Q: A phenylalanine juts from a helix of the target, a BRCT domain-containing protein from Staphylococcus aureus, and a 92-residue minibinder lies across it.

The target sequence is: SKYSNSPTKLFDSGFQKIHMKISEINKIEVESVIPILKDKNVVFTGKFDTEKQDLMILTRKKGAYIRSDVTAKTDILVEGVQDDKYKDVNGLVSKQRKAREYVGNGAKIQFLNEEDLINLIKE

The starting binder is: SLLQYNLGRLEEIRRFVDEMERLLKYFSLEKEFAKDVNDFRKFLEKKRKEVEKAKNEEELERIYEEVIDKMDELLRKVLKPLREAEKREEAQ

How do they meet?

A: That ring is target F11. Binder helices 1 and 3 cover it along with target F15 and H19, and also reach a polar region around target K52, D83 and K95. Every structure here is computed, and every verdict on binding comes from a prediction about the interface, with nothing measured. Each round is compared with the baseline, the best design so far.

Q: What happens with L2I, E12M and L79M?

A: Binder L2 rests against target K47, D83 and Y86, E12 grazes target I18 and H19, and L79 meets target D12. The set is predicted to be harmful and is dropped. Binder I2 stays in much the same place, while M12 reaches target I18 and M79 target F11. Binder Y5 and I13 lose packing, which may outweigh those additions.

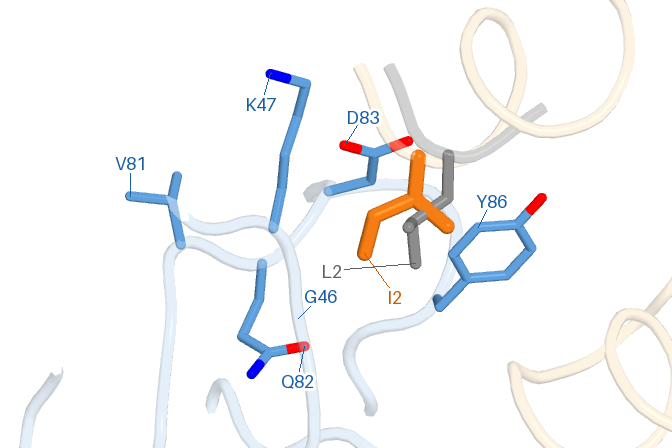
L2I beside target G46, K47, D83 and Y86, with the old side chain gray, the new one orange and target residues blue. Here and below, any dashes link polar atoms that lie close in one sampled model; the text goes by what most predictions agree on, which may be fewer bonds.

Q: And F16Y, E65D and R83K?

A: Binder F16 lies against target F11, G14, F15 and I18. E65 touches target K21 and hydrogen-bonds to the backbone of target I22, and R83 skims target T8. This is a poorer predicted binder. Although K83 forms a salt bridge with target D12, Y16 shifts toward target L10 and the shorter D65 loses the backbone bond. Either could contribute.

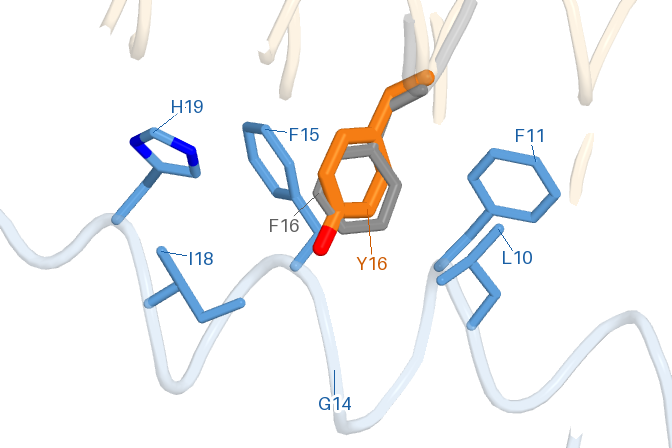
F16Y among target L10, F11, G14, F15 and I18.

Q: What about M71F alone?

A: Binder M71, in helix 3, leans on target F15. The replacement is predicted to be harmful. The ring keeps that contact, but binder I13 loses target F15 and binder E65 loses its bond to target I22. A rigid ring may fit these surroundings less easily than flexible methionine.

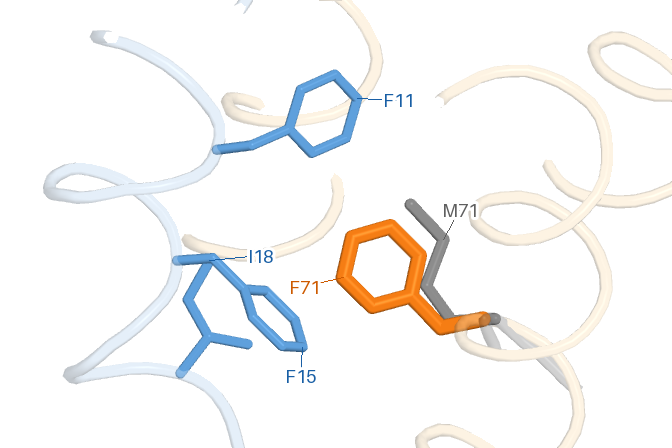
M71F near target F11, F15 and I18.

Q: How do E58Q, L60R and I68V fare?

A: Binder E58 hydrogen-bonds to target S94 and pairs with target K98, L60 covers target Y86, and I68 meets target H19 and K21. The result is a far poorer predicted binder. No reliable arrangement of the complex emerges, so there are no new contacts to interpret or use to apportion blame.

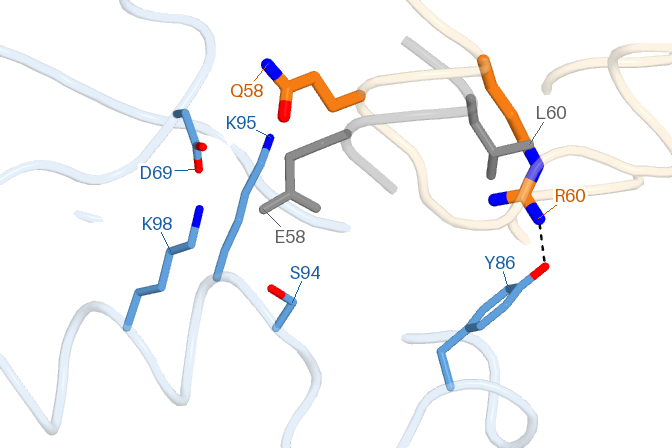
E58Q and L60R with target D69, Y86, S94, K95 and K98.

Q: What of E58N, E61D and L75Y?

A: Binder E58 forms a salt bridge with target K98, as E61 does with target K52 and K95, while L75 sits on target F11 and F15. Together the replacements are predicted to be very harmful. N58 hydrogen-bonds to target D69, D61 retains only target K95, and Y75 adds a bond to target D12. The shorter side chains may reach the lysines less well, though binder I13 also loses its packing.

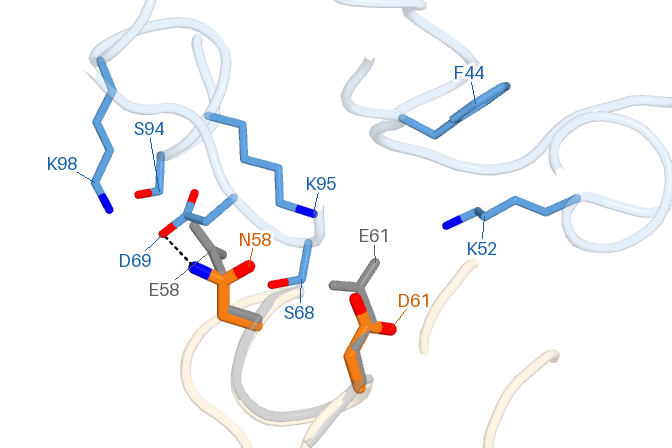
E58N and E61D near target K52, D69, K95 and K98.

Q: What does D72A do?

A: Binder D72, in helix 3, sits near target E24, another negative charge. Alanine there is predicted to be very harmful. It makes no lasting contact, and binder Y64 and E65 lose their hydrogen bonds to target H19 and I22, although new bonds appear elsewhere. Simply removing the repulsion is apparently not enough.

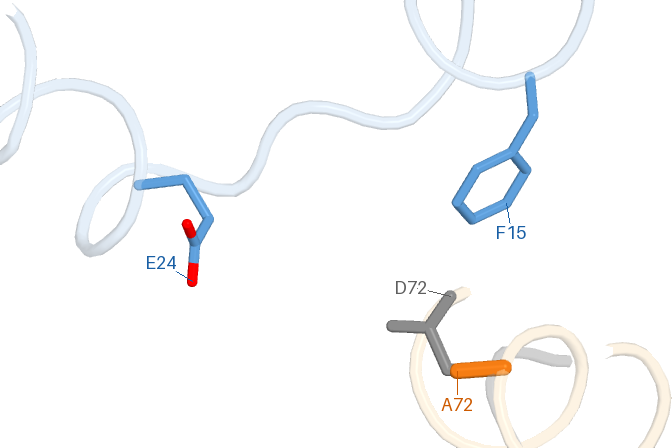
D72A beside target F15 and E24.

Q: And E52Y?

A: Binder E52, in helix 2, only brushes target K85. Tyrosine gives a poorer predicted binder, so the starting design remains the baseline. The ring makes the same faint contact, while binder Y5, I13 and E65 lose some packing. The local contacts do not explain the result.

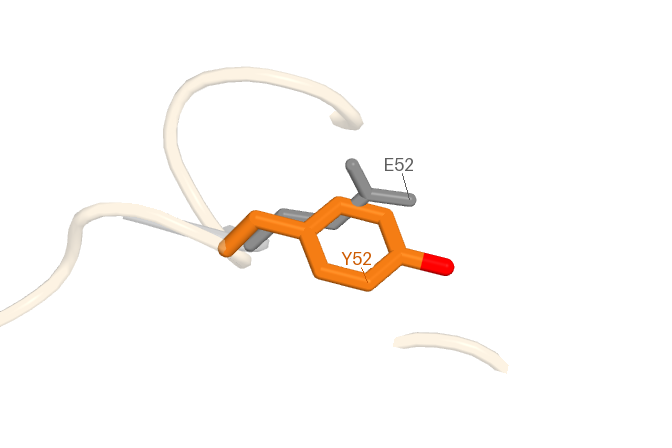
E52Y, with no target residue close enough to draw.

Q: What comes of D72R?

A: Again the starting point is binder D72 facing the like charge of target E24. This replacement is predicted to be helpful and enters the baseline. R72 forms a salt bridge with target E24 and hydrogen-bonds to target Q16 and the backbone of target H19. Arginine's long reach and branched, positive tip probably turn a repulsion into a network that alanine cannot supply.

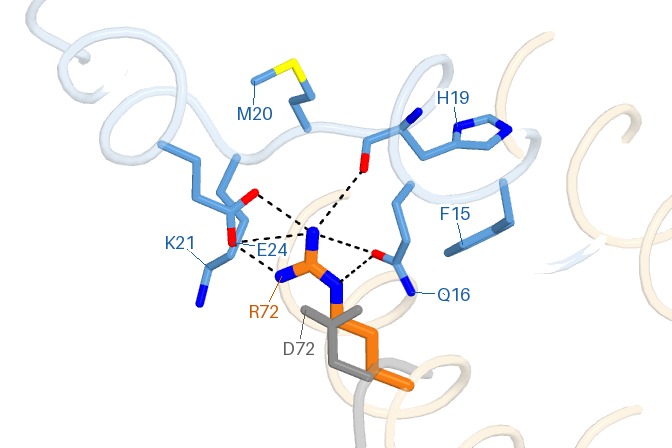
D72R among target Q16, H19, K21 and E24.

Q: How about D36P, E65D and R72K?

A: Binder D36 has no stable target partner, E65 meets target K21 and I22, and R72 links target Q16, H19 and E24. The combination is predicted to be harmful, and arginine stays. K72 keeps the salt bridge but neither hydrogen bond, and D65 hardly reaches target K21. Those losses may matter, as may placing proline within helix 2.

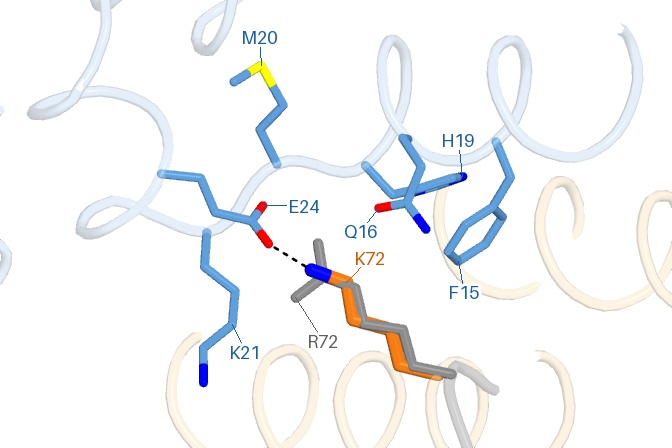
R72K among target Q16, H19, K21 and E24.

Q: What follows from E58Y, E61M and Y64L?

A: Binder E58 and E61 pair with target K98 and K95, respectively, and Y64 hydrogen-bonds to target H19. A far poorer predicted binder results. It docks differently, with Y58 against target K27 and E29, M61 against target E24 and K27, and L64 grazing target E24. Losing these polar links together plausibly unseats the original arrangement.

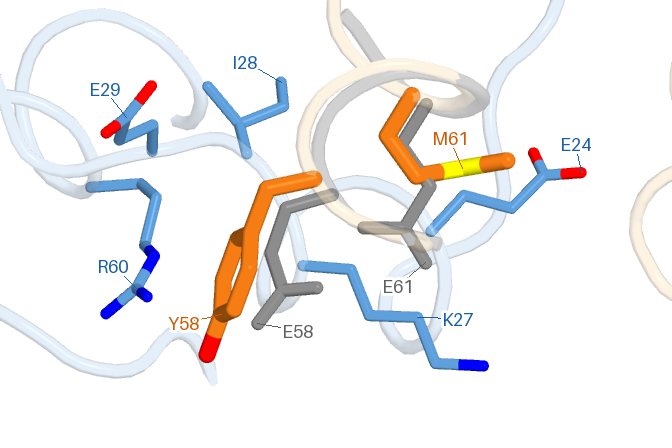
E58Y and E61M near target E24, K27 and E29, with the old binder laid onto the new pose.

Q: And N6Y, Y26R and L75M?

A: Binder N6 and Y26 make no consistent target contact, while L75 covers target F11 and F15. The set is predicted to be harmless but brings no gain, so it is not kept. M75 preserves that packing and adds target Q16, R26 bonds to the backbone of target N5, and Y6 skims target K52. Binder E19 and L23 leave target F11, so gains and losses may cancel.

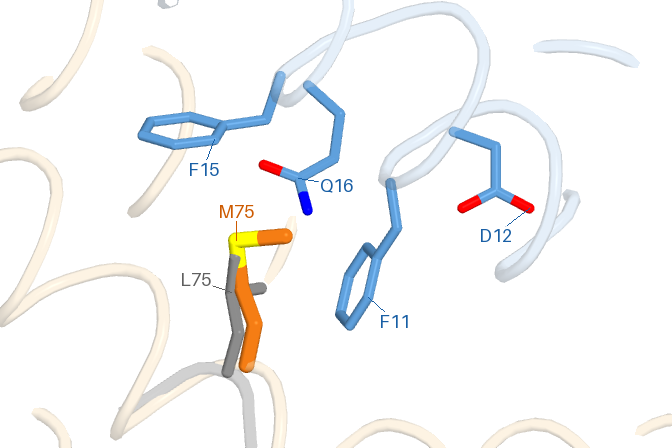
L75M beside target F11, D12, F15 and Q16.

Q: What about L3V, F16Y and Y64D?

A: Binder L3 makes a backbone hydrogen bond to target D83, F16 lies along the target helix from F11 to H19, and Y64 holds target H19. These replacements are predicted to be harmful. V3 loses its bond, Y16 again shifts toward target L10, and D64 has no lasting partner. Aspartate probably cannot match tyrosine's reach and surface at binder position 64, but its effect is not isolated.

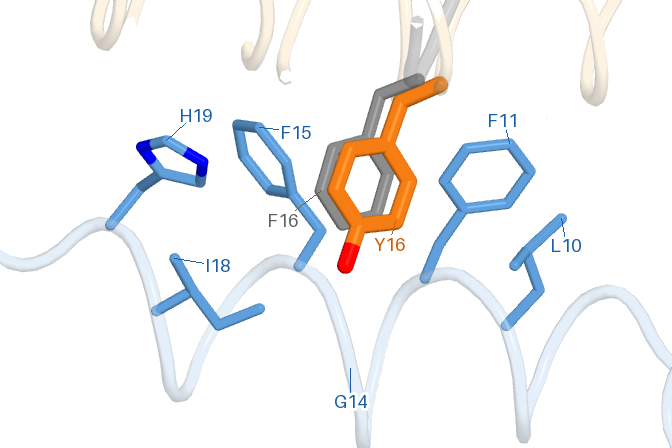
F16Y with target L10, F11, F15, I18 and H19.

Q: How does F27Y fare?

A: Binder F27, in helix 1, has no regular contact with the target. The replacement is predicted to be harmless, and the baseline stands. Y27 finds no partner either, which likely explains why the added hydroxyl changes so little.

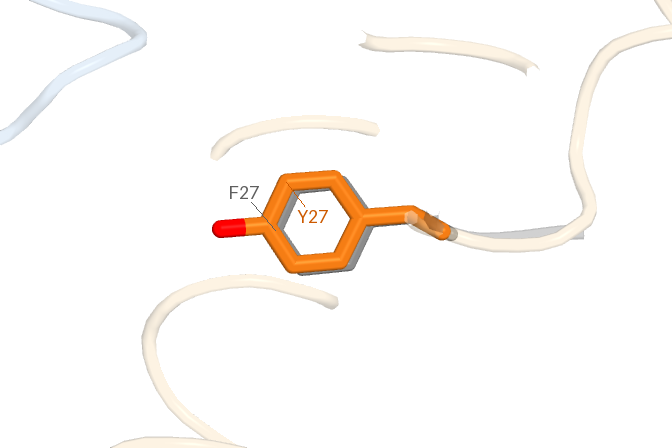
F27Y, with no target residue near enough to show.

Q: What happens with F16S, E19Q and N56S?

A: Binder F16 touches target F11, G14, F15, I18 and H19, E19 rests on target F11, and the loop residue N56 brushes target Y86 and S94. This is a better predicted binder, and all three join R72 in the baseline. S16 still meets target F11 and F15, Q19 keeps target F11, and S56 grazes target Y86. Binder E61 gains target I22, while the salt bridges to target K95 and K98 disappear. Less bulk at binder position 16 may let the helices settle differently, but no single replacement can take the credit.

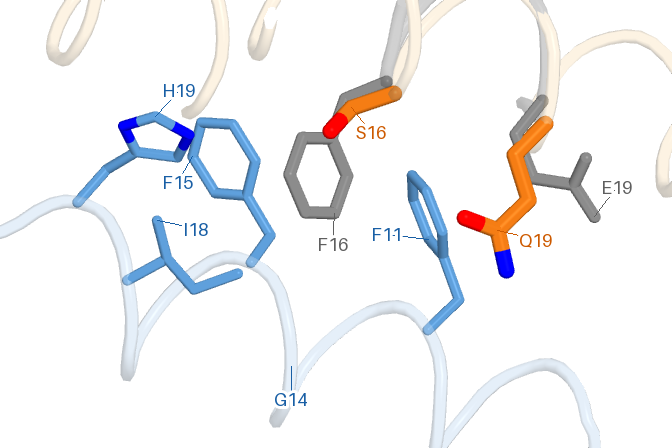
F16S and E19Q beside target F11, G14, F15, I18 and H19.

Q: And E65D by itself?

A: Binder E65 touches target K21 and bonds to the backbone of target I22. Shortening it is predicted to be harmless, though it is not carried forward. D65 keeps target K21 but loses the bond, while binder E61 regains target K95. The bond seems dispensable here, suggesting that the accompanying replacements mattered more in earlier rounds with E65D.

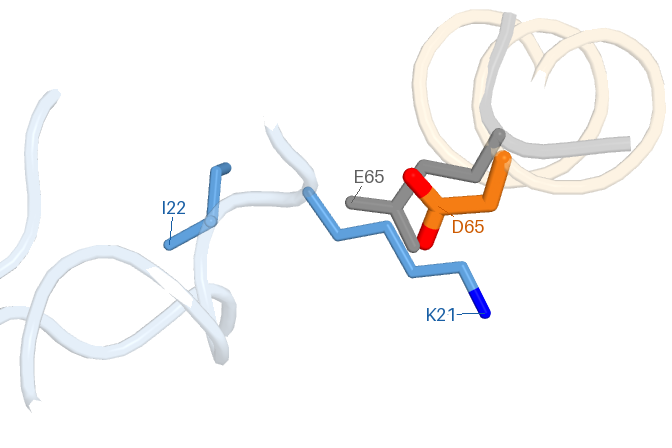
E65D next to target K21 and I22.

Q: What of L2E, M71F and R83K?

A: Binder L2 nestles among target G46, K47, D83 and Y86, M71 meets target F15, and R83 lies by the like-charged target K9. The trio is predicted to be harmless, leaving the baseline unchanged. E2 pairs with target K52 but sits near the negative target D83, F71 touches target F11 and F15, and K83 moves to target T8. The other replacements or the altered baseline may offset the earlier cost of M71F.

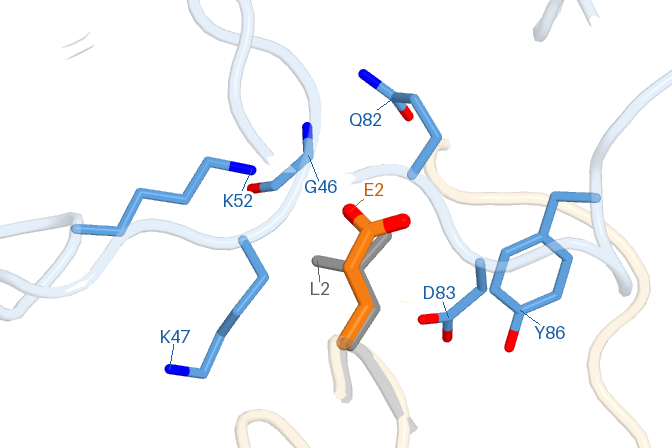
L2E among target G46, K47, K52, D83 and Y86.

Q: What does R83L do?

A: Binder R83 rests against target K9 despite their shared positive charge. Leucine makes a poorer predicted binder and is discarded. It moves to target P7, while binder S16, Q19 and M20 all lose target F11. Loosening the cover on that ring may cost more than relieving the repulsion gains.

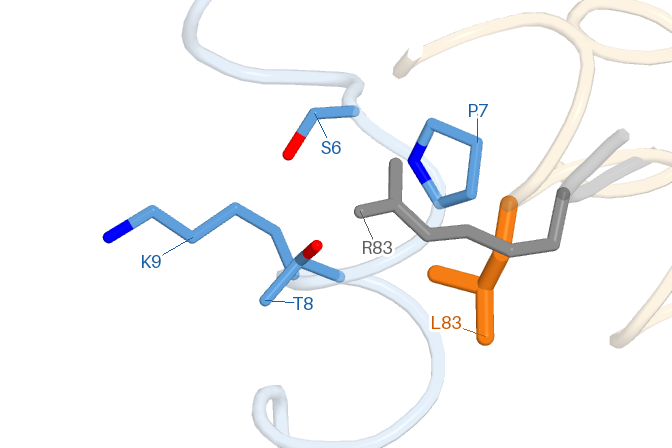
R83L near target S6, P7, T8 and K9.

Q: Which design comes out best?

A: The one carrying F16S, E19Q, N56S and D72R, a far better predicted binder than the start, with a confidently modelled interface.

Its sequence is: SLLQYNLGRLEEIRRSVDQMERLLKYFSLEKEFAKDVNDFRKFLEKKRKEVEKAKSEEELERIYEEVIDKMRELLRKVLKPLREAEKREEAQ

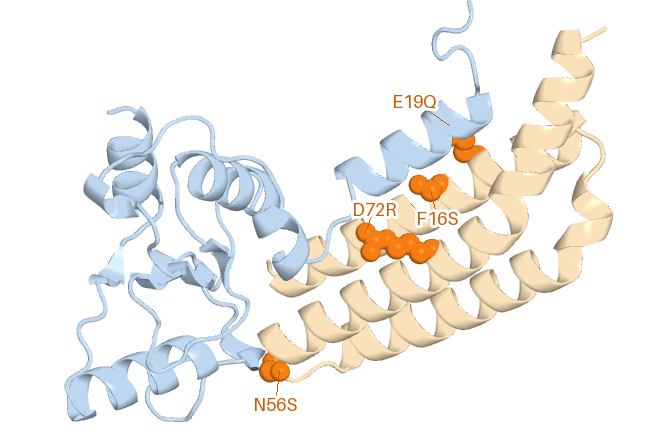
The final complex, with the target pale blue, the binder pale orange, and F16S, E19Q, N56S and D72R as orange spheres.

Q: So what does this target want from a binder?

A: The predictions favor mostly nonpolar cover for target F11 and F15, supplied by binder I13, M20, L23, M71 and L75. A small S16 and neutral Q19 fit alongside, though they are assessed only together with S56. The clearest preference is arginine at binder position 72, joining target Q16, H19 and E24.

The favored design also keeps binder Y64 and I68 on target H19, binder L2 and L60 on target Y86, and glutamates at binder positions 57, 58 and 61, although not every salt bridge is needed. Binder position 65 tolerates a shorter acid.

The predictions disfavor D72A, E52Y, R83L and, in the starting design, M71F. Combinations containing F16Y also fare poorly, and those replacing binder E58 together with L60 or E61 are among the most harmful.